The target is an aminoglycoside phosphotransferase from an unclassified Richelia, possibly just one domain of it.

Target sequence: MPKIEVYERIAKTVLNQYALVDEKIQFLGHSENVTFFVETATEKFLLRIHQPISVSTDKQWQRPDIIESELLWLTALHRHTDIVVQEPVQNQQGKWITQIIENDTLNILYCSLLHWIDGNISETRANIATSLPTRLTNGSIAST

Starting nanobody, numbered sequentially: EVQLVESGGGLVQAGGSLRLSCVASGITLNGGATAWYRQPPGNERDWVATIFSEGTFYADSVKGRFTVSRDNAKNTLYLQMNSLEPEDTATYYCWDNGSGIWGQGTLVTVSS

A model of the two together, with the target as the first chain:
């Protein structure tokens, strides 16, 4: 149906900017982000397309700054604590955020790629991407 | 032939419950993500819930009221819908990511 195929094209285009080989994608859901499971022969990831289901009047340039702050926070948690988080992945340009223009609307979309955490992931953890960063993005980070 | 067949739709009062089923033939649902979508009258098809080997995911509008599940022995996807609201009125479709196949849909009507 119409919307899945659009996001699948966007996801494939975004993933071309990462050093992945023979990746397969599976649509997971759309709430705060459009999310895909991404799998190669050796690795698993979560792709996030930062487009909430609700229309927002916030300027998109503010969202890249908020998204990047979240990704830096995740990286710090991964490197300096025992907290289990989905570690961010840099694209081939060394950036945490990948920018793409959606062909149908010409809107700029921002995307991020995170390592997947194996195991019995609950709906809360999977839908949020991580227990800390998503809550900060939805409430605390947006307020700051 | 690969088919997805939904059933369990009908007319229900607001606050009621329904359980939808999606029976697959020609493919195995347990191998990938499978999902429920719904199309309200005169609107586009919207994502409702996904079940996947690594977890379940729900649209905000149904979270806490709907539960997606899968019975591997019966090759069947389920959607338990509780606390139904008139806004839940739609044709419900199941979708399999691996095959890209949609079912024919089952109509749910929630009266106020």
């Amino acid at each position: 149906m119409p919307k899945i195929e659009v996001y699948e094209r966007i996801a494939k285009t975004v993933l071309n900017q990462y050093a992945l080989v023979d990746e397969k994608i599976q649509f997971l859901g759309h709430s705060e982000n459009v999310t895909f499971f991404v799998e190669t022969a050796t690795e698993k990831f979560l792709l996030r397309i930062h487009q909430p289901i609700s229309v927002s009047t916030d300027k998109q340039w503010q969202r890249p700054d908020i998204i990047e702050s979240e990704l830096l926070w995740l990286t710090a948690l991964h490197r300096h604590t025992d907290i289990v988080v989905q570690e961010p992945v840099q694209n081939q340009q060394g950036k945490w955020i990948t920018q793409i223009i959606e062909n149908d609307t010409l809107n700029i979309l921002y995307c991020s790629l995170l390592h997947w955490i194996d195991g019995n992931i609950s709906e809360t953890r999977a839908n949020i991407a991580t227990s800390l960063p998503t809550r900060l993005t939805n409430g605390s980070i947006a307020s700051t | 032939e690969v088919q997805l067949v939904e059933s369990g739709g009908g007319l229900v009062q607001a606050g009621g419950s329904l359980r939808l089923s999606c029976v697959a033939s020609g493919i195995t649902l347990n191998g990938g993500a499978t999902a429920w979508y719904r199309q309200p009258p005169g609107n586009e098809r919207d994502w409702v819930a996904t079940i996947f080997s690594e977890g379940t995911f729900y649209a905000d509008s149904v979270k806490g009221r709907f539960t997606v599940s899968r019975d591997n022995a019966k090759n069947t996807l389920y959607l338990q819908m509780n606390s139904l609201e008139p806004e839940d009125t739609a044709t419900y479709y199941c979708w399999d990511n691996g095959s890209g196949i949609w079912g024919q849909g089952t109509l749910v009507t929630v009266s106020s």

Every structure and binding effect described here is computed rather than measured.

## Mutant 1: T50S

Q: The binder's T50, in CDR2, rests against target L28 and hydrogen-bonds to its backbone. Is T50S predicted to gain or lose affinity relative to the starting design, our first baseline?

A: It loses predicted affinity, so T50 stays. The mutant cannot be placed reliably on the target. Serine keeps the hydroxyl but lacks threonine's methyl group, which probably helps both to cover L28 and to orient the hydrogen bond.

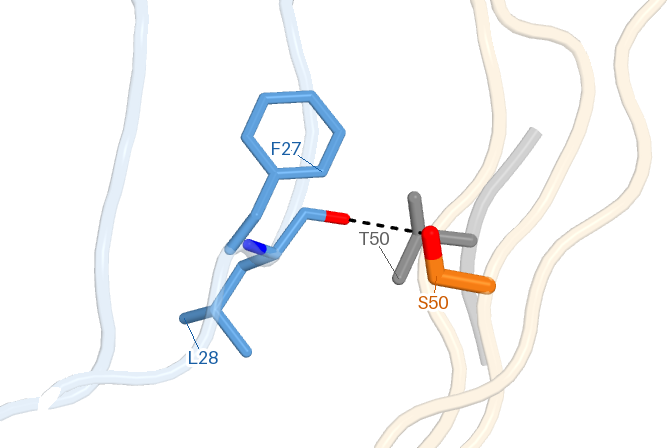
T50S near target F27 and L28, with the old side chain in gray, the new one in orange and target residues in blue. The close-ups each come from a single predicted structure, whose polar contacts are dashed; the text goes by what most predictions agree on, which may be fewer bonds.

## Mutant 2: F52Y

Q: F52, in CDR2, sits among target Q26, L28, F37 and W116. Would you expect F52Y to help the binder engage?

A: No, it should hinder engagement, and F52 is kept. No dependable binding pose emerges. The added hydroxyl may be hard to fit into this largely nonpolar patch.

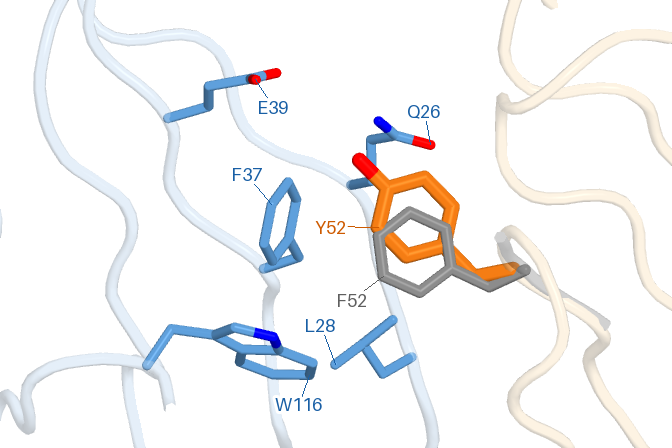
F52Y laid onto the baseline pose, with target Q26, L28, F37, E39 and W116.

## Mutant 3: G55H+Y58N

Q: In CDR2, G55 has no lasting target contact, and Y58 only grazes target E123. How does G55H+Y58N fare against the baseline?

A: It fares better in the prediction and becomes the baseline. H55 lies against target W116 and hydrogen-bonds to the backbone of I117 and G119, while the binder's N58 brushes target S31. The pose shifts: binder A33 stops packing against target Q26, and binder E54 loses its salt bridge to target K44 and its contact with W116. The histidine's contacts may outweigh these losses, but neither edit is tested alone.

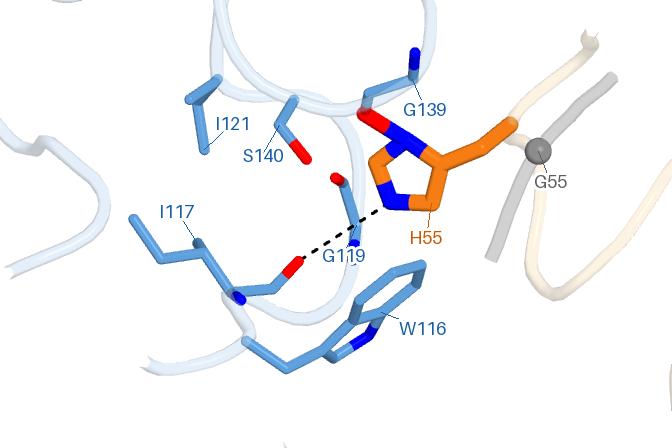
G55H with target W116, I117, G119, I121, G139 and S140.

## Mutant 4: A33S

Q: A33, in CDR1, makes a backbone hydrogen bond to target Q26. Could you tell me whether A33S loses or gains affinity?

A: It gains predicted affinity and is carried forward. S33 keeps that bond, packs against target Q26 and adds a hydrogen bond to the backbone of F27. A small hydroxyl probably suits this strand's exposed backbone.

The pose shifts again. Binder E44 forms a salt bridge with target K3, and binder W95 meets target I4 and F27. Meanwhile, binder Y37 leaves target I4, and H55 lets go of target W116 and I117.

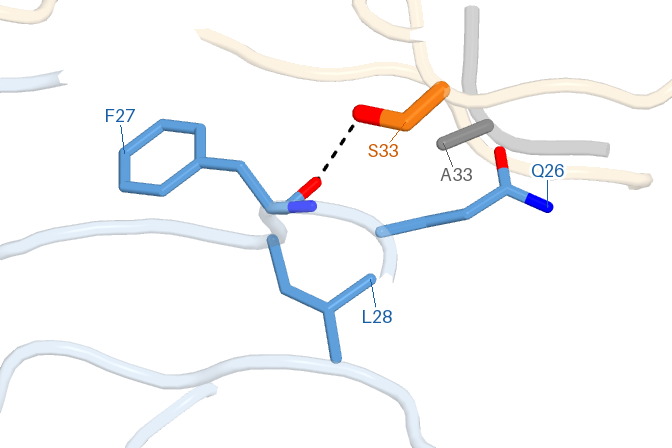
A33S beside target Q26, F27 and L28.

## Mutant 5: S33F+F57I

Q: The binder's S33 bonds to target Q26 and F27, while F57, in CDR2, leans on target L28. Should S33F+F57I help engagement?

A: No, it is expected to hinder engagement severely, and both edits are dropped. The model finds no convincing pose. Phenylalanine removes the serine hydroxyl and may crowd the strand, while isoleucine may cover L28 poorly. Their effects cannot be separated here.

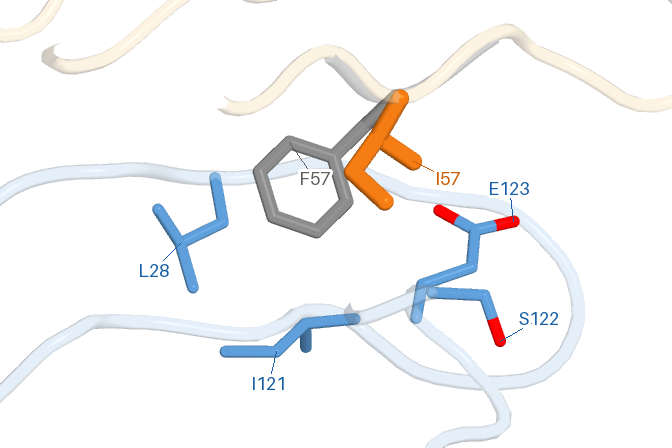
F57I laid onto the baseline pose, with target L28, I121, S122 and E123.

## Mutant 6: F57L

Q: This edit changes only the binder's F57, which touches target L28. How does F57L compare with the baseline?

A: It is predicted to fare far worse, so F57 remains. Its placement on the target is uncertain. Leucine is still hydrophobic, but this baseline may depend on the reach and flat face of the ring.

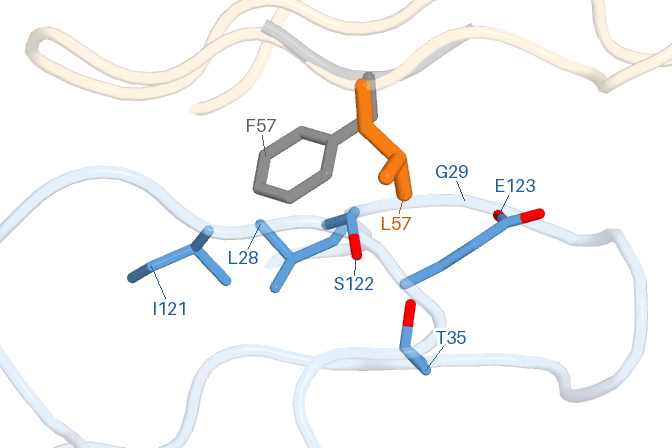
F57L laid onto the baseline pose, with target L28, G29, T35, I121, S122 and E123.

## Mutant 7: G32F+F52P

Q: G32, in CDR1, skims target Q26, and the binder's F52 contacts target Q26, L28 and F37. Does G32F+F52P gain or lose affinity?

A: It loses a great deal of predicted affinity, and the baseline stands. There is no trustworthy pose to inspect. Proline removes an aromatic contact and may distort CDR2, while a bulky replacement for glycine could strain CDR1. Either or both could be responsible.

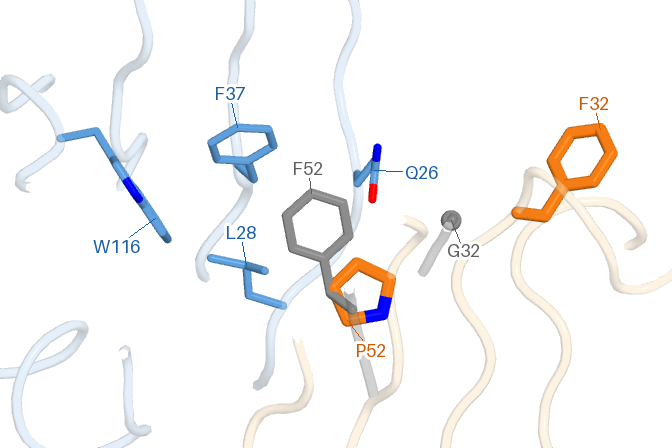
G32F+F52P with target Q26, L28, F37 and W116.

## Mutant 8: N58S

Q: The binder's N58 now has no consistent contact with the target. Would you expect N58S to help?

A: No, predicted engagement seems unaffected, and N58 stays. Serine finds no stable partner either, although binder H55 regains contact with target W116. Exchanging small polar residues probably matters little this far toward the edge.

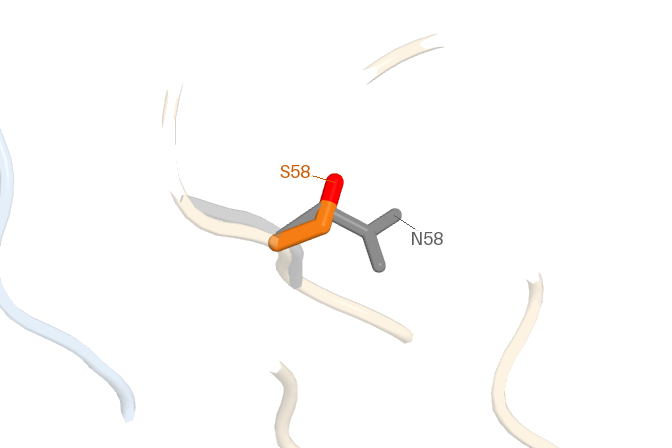
N58S, with no target residue close enough to be drawn.

## Mutant 9: F52A

Q: The binder's F52 ring lies against target Q26, L28 and F37. How does F52A fare?

A: Far worse, by prediction, so it is discarded. The mutant settles into no reliable pose. A methyl group probably cannot fill the space the ring occupies. Together with the tyrosine result, this suggests that the patch favors both the size and the nonpolar character of phenylalanine.

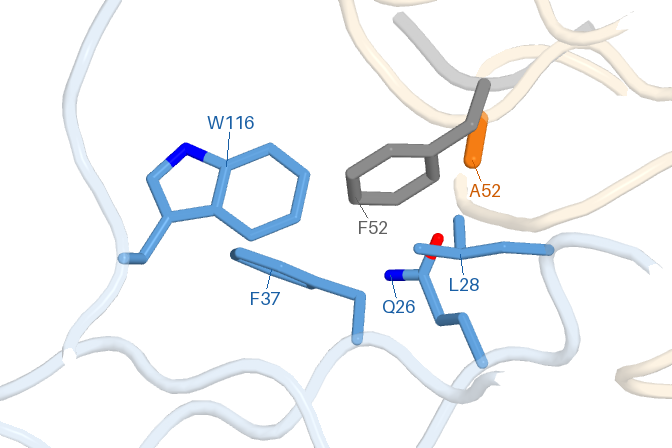
F52A with target Q26, L28, F37 and W116.

## Mutant 10: N97E

Q: N97, in CDR3, touches target Q26 and hydrogen-bonds to the backbone of F27. Does N97E lose or gain affinity relative to the baseline?

A: It loses affinity in the model, and N97 is retained. E97 preserves both contacts and adds packing against target F27, but its negative charge lands near target E8. Repulsion between the two carboxylates probably outweighs the extra packing.

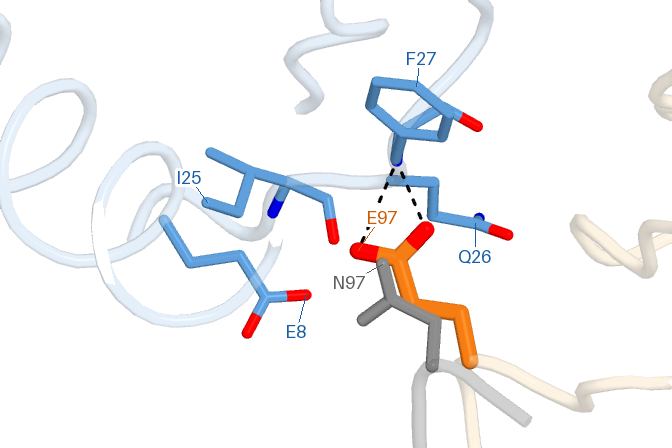
N97E with target E8, I25, Q26 and F27.

## Mutant 11: S53R

Q: S53, in CDR2, makes no sustained contact with the target. Would you expect S53R to help the binder engage?

A: Yes, it should help, and it joins the baseline. R53 lies along target F37 and forms a salt bridge with E39, despite approaching the target's positive K44. Elsewhere, binder H55 regains target W116, and binder N97 hydrogen-bonds to target E8. Arginine's length likely lets it reach partners that serine cannot.

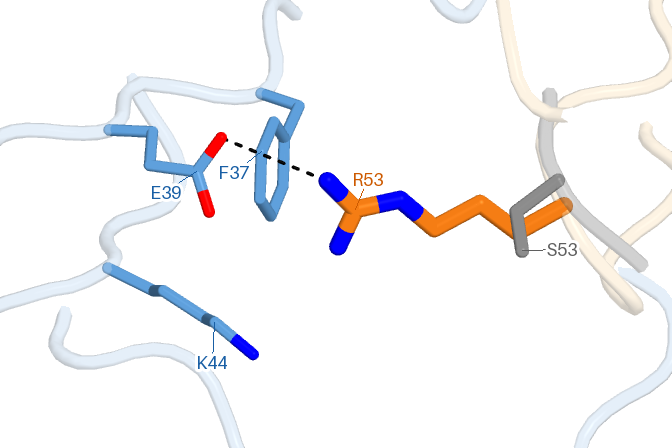
S53R with target F37, E39 and K44.

## Mutant 12: S33Y

Q: The binder's S33 nestles against target Q26, with hydrogen bonds to that residue and the F27 backbone. How does S33Y fare?

A: It fares far worse in the calculation, so S33 stays. No clear binding arrangement is found. Tyrosine also has a hydroxyl, but carries it on a large ring that probably will not fit against the strand, consistent with the earlier mutant containing S33F.

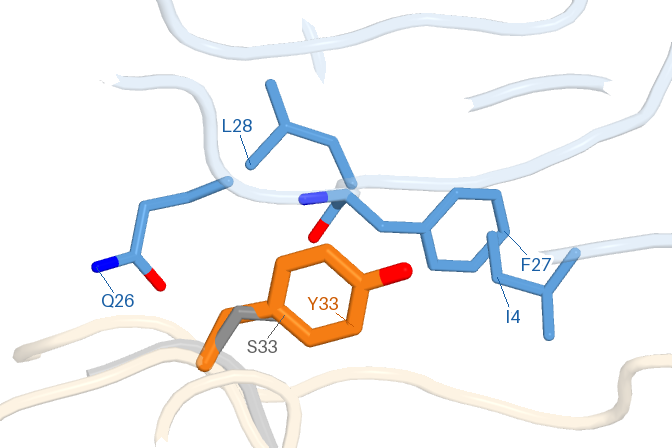
S33Y laid onto the baseline pose, with target I4, Q26, F27 and L28.

## Mutant 13: W95R

Q: W95, in CDR3, rests on target I4 and F27. Could you tell me whether W95R gains or loses affinity?

A: It gains predicted affinity and becomes the baseline. R95 keeps the contact with target I4, gives up F27 and forms a salt bridge with E8. Arginine probably suits this helix because its carbon chain can pack while its tip pairs with the acid.

Binder Y37, F52 and N97 pick up packing against target I4, W116 and F27, respectively, and binder D60 no longer sits near the like-charged target E32. Binder H55 loses target W116, and N97 loses its bond to target E8.

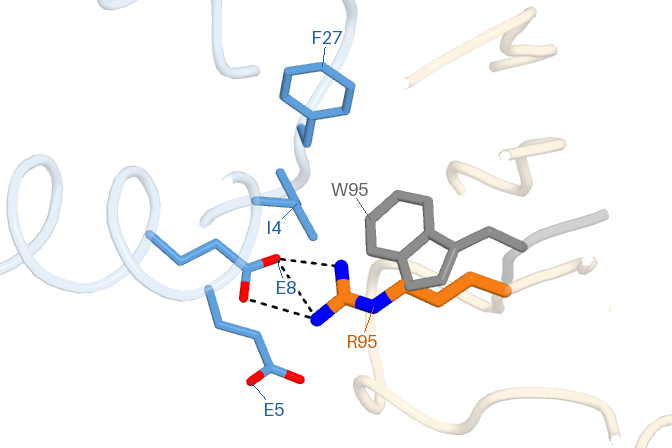
W95R with target I4, E5, E8 and F27.

## Mutant 14: F57L

Q: The binder's F57 still leans on target L28, in a baseline that now carries R53 and R95. Would you expect F57L to help here?

A: No, modelled engagement seems about unchanged, and F57 is kept. L57 only grazes target L28. Binder Y37 and H55 gain contacts with target F27 and I121, respectively, while R53 loses its salt bridge to target E39. The same edit is very costly in mutant 6, so the two arginines may make the binder less reliant on this ring.

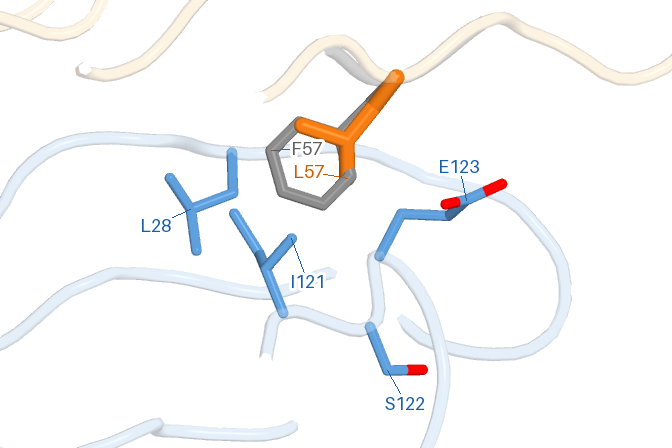
F57L with target L28, I121, S122 and E123.

## Mutant 15: R95T

Q: The binder's R95 touches target I4 and pairs with E8. How does R95T fare against the baseline?

A: It is predicted to fare far worse, and R95 remains. T95 holds no lasting contact, and the pose shifts. Binder Y37 and N97 lose their packing on target I4 and F27, and binder D46 loses a salt bridge to target K3, although H55 regains target W116. Short and uncharged, threonine apparently offers neither tryptophan's packing nor arginine's reach to the acid.

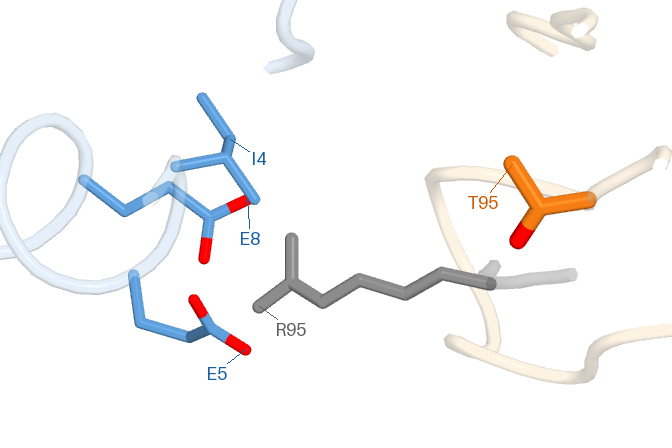
R95T with target I4, E5 and E8.

## Mutant 16: G32Q+H55T

Q: The binder's G32 brushes target Q26, and its H55 now hydrogen-bonds to target S122. Does G32Q+H55T gain or lose affinity?

A: Neither gain nor loss is predicted, so the baseline stands. Q32 still only skims target Q26, while T55 trades the hydrogen bond for packing against target I121. One modest contact may replace another, though the two edits could also offset each other.

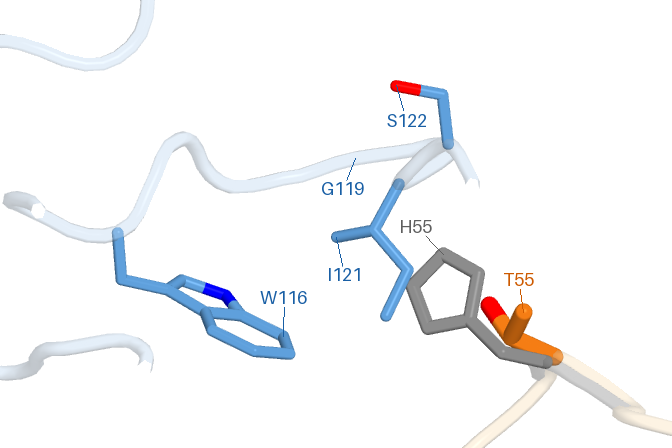
H55T with target W116, G119, I121 and S122.

## What this target wants

The best design carries A33S+S53R+G55H+Y58N+W95R and is predicted to bind far better than the start, with a confidently modelled interface.

Final sequence: EVQLVESGGGLVQAGGSLRLSCVASGITLNGGSTAWYRQPPGNERDWVATIFREHTFNADSVKGRFTVSRDNAKNTLYLQMNSLEPEDTATYYCRDNGSGIWGQGTLVTVSS

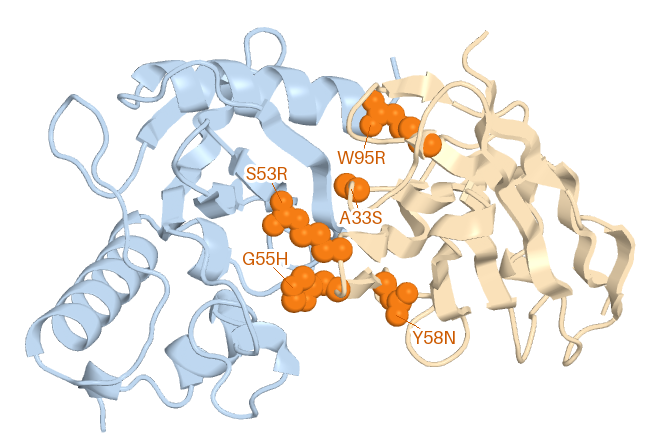
The final complex, with the target in pale blue, the binder in pale orange and side chains that differ from the start as orange spheres.

Along the target strand from Q26 to H30, the predictions favor small hydroxyl side chains that bond to the backbone: serine at binder position 33 and threonine at 50. Aromatic residues surround them, with binder F52 on target L28, F37 and W116, binder F57 on target L28, and the unedited framework W47 on target F27, G29 and H30.

They also favor long, positive side chains that both pack and reach an acid: binder R53 at target F37 and E39, and binder R95 at target I4 and E8. Framework E44 and D46 pair with target K3, and framework Y37 and W102 cover target I4, though no edit tests these. Binder positions 55 and 58 seem more tolerant of the few polar alternatives tried.

The predictions argue against a bulky ring at binder position 33, serine at 50, replacing F52, a short side chain at 95, and a negative charge at 97 beside target E8. Phenylalanine is the safer choice at 57, since the predicted cost of leucine depends on the rest of the binder.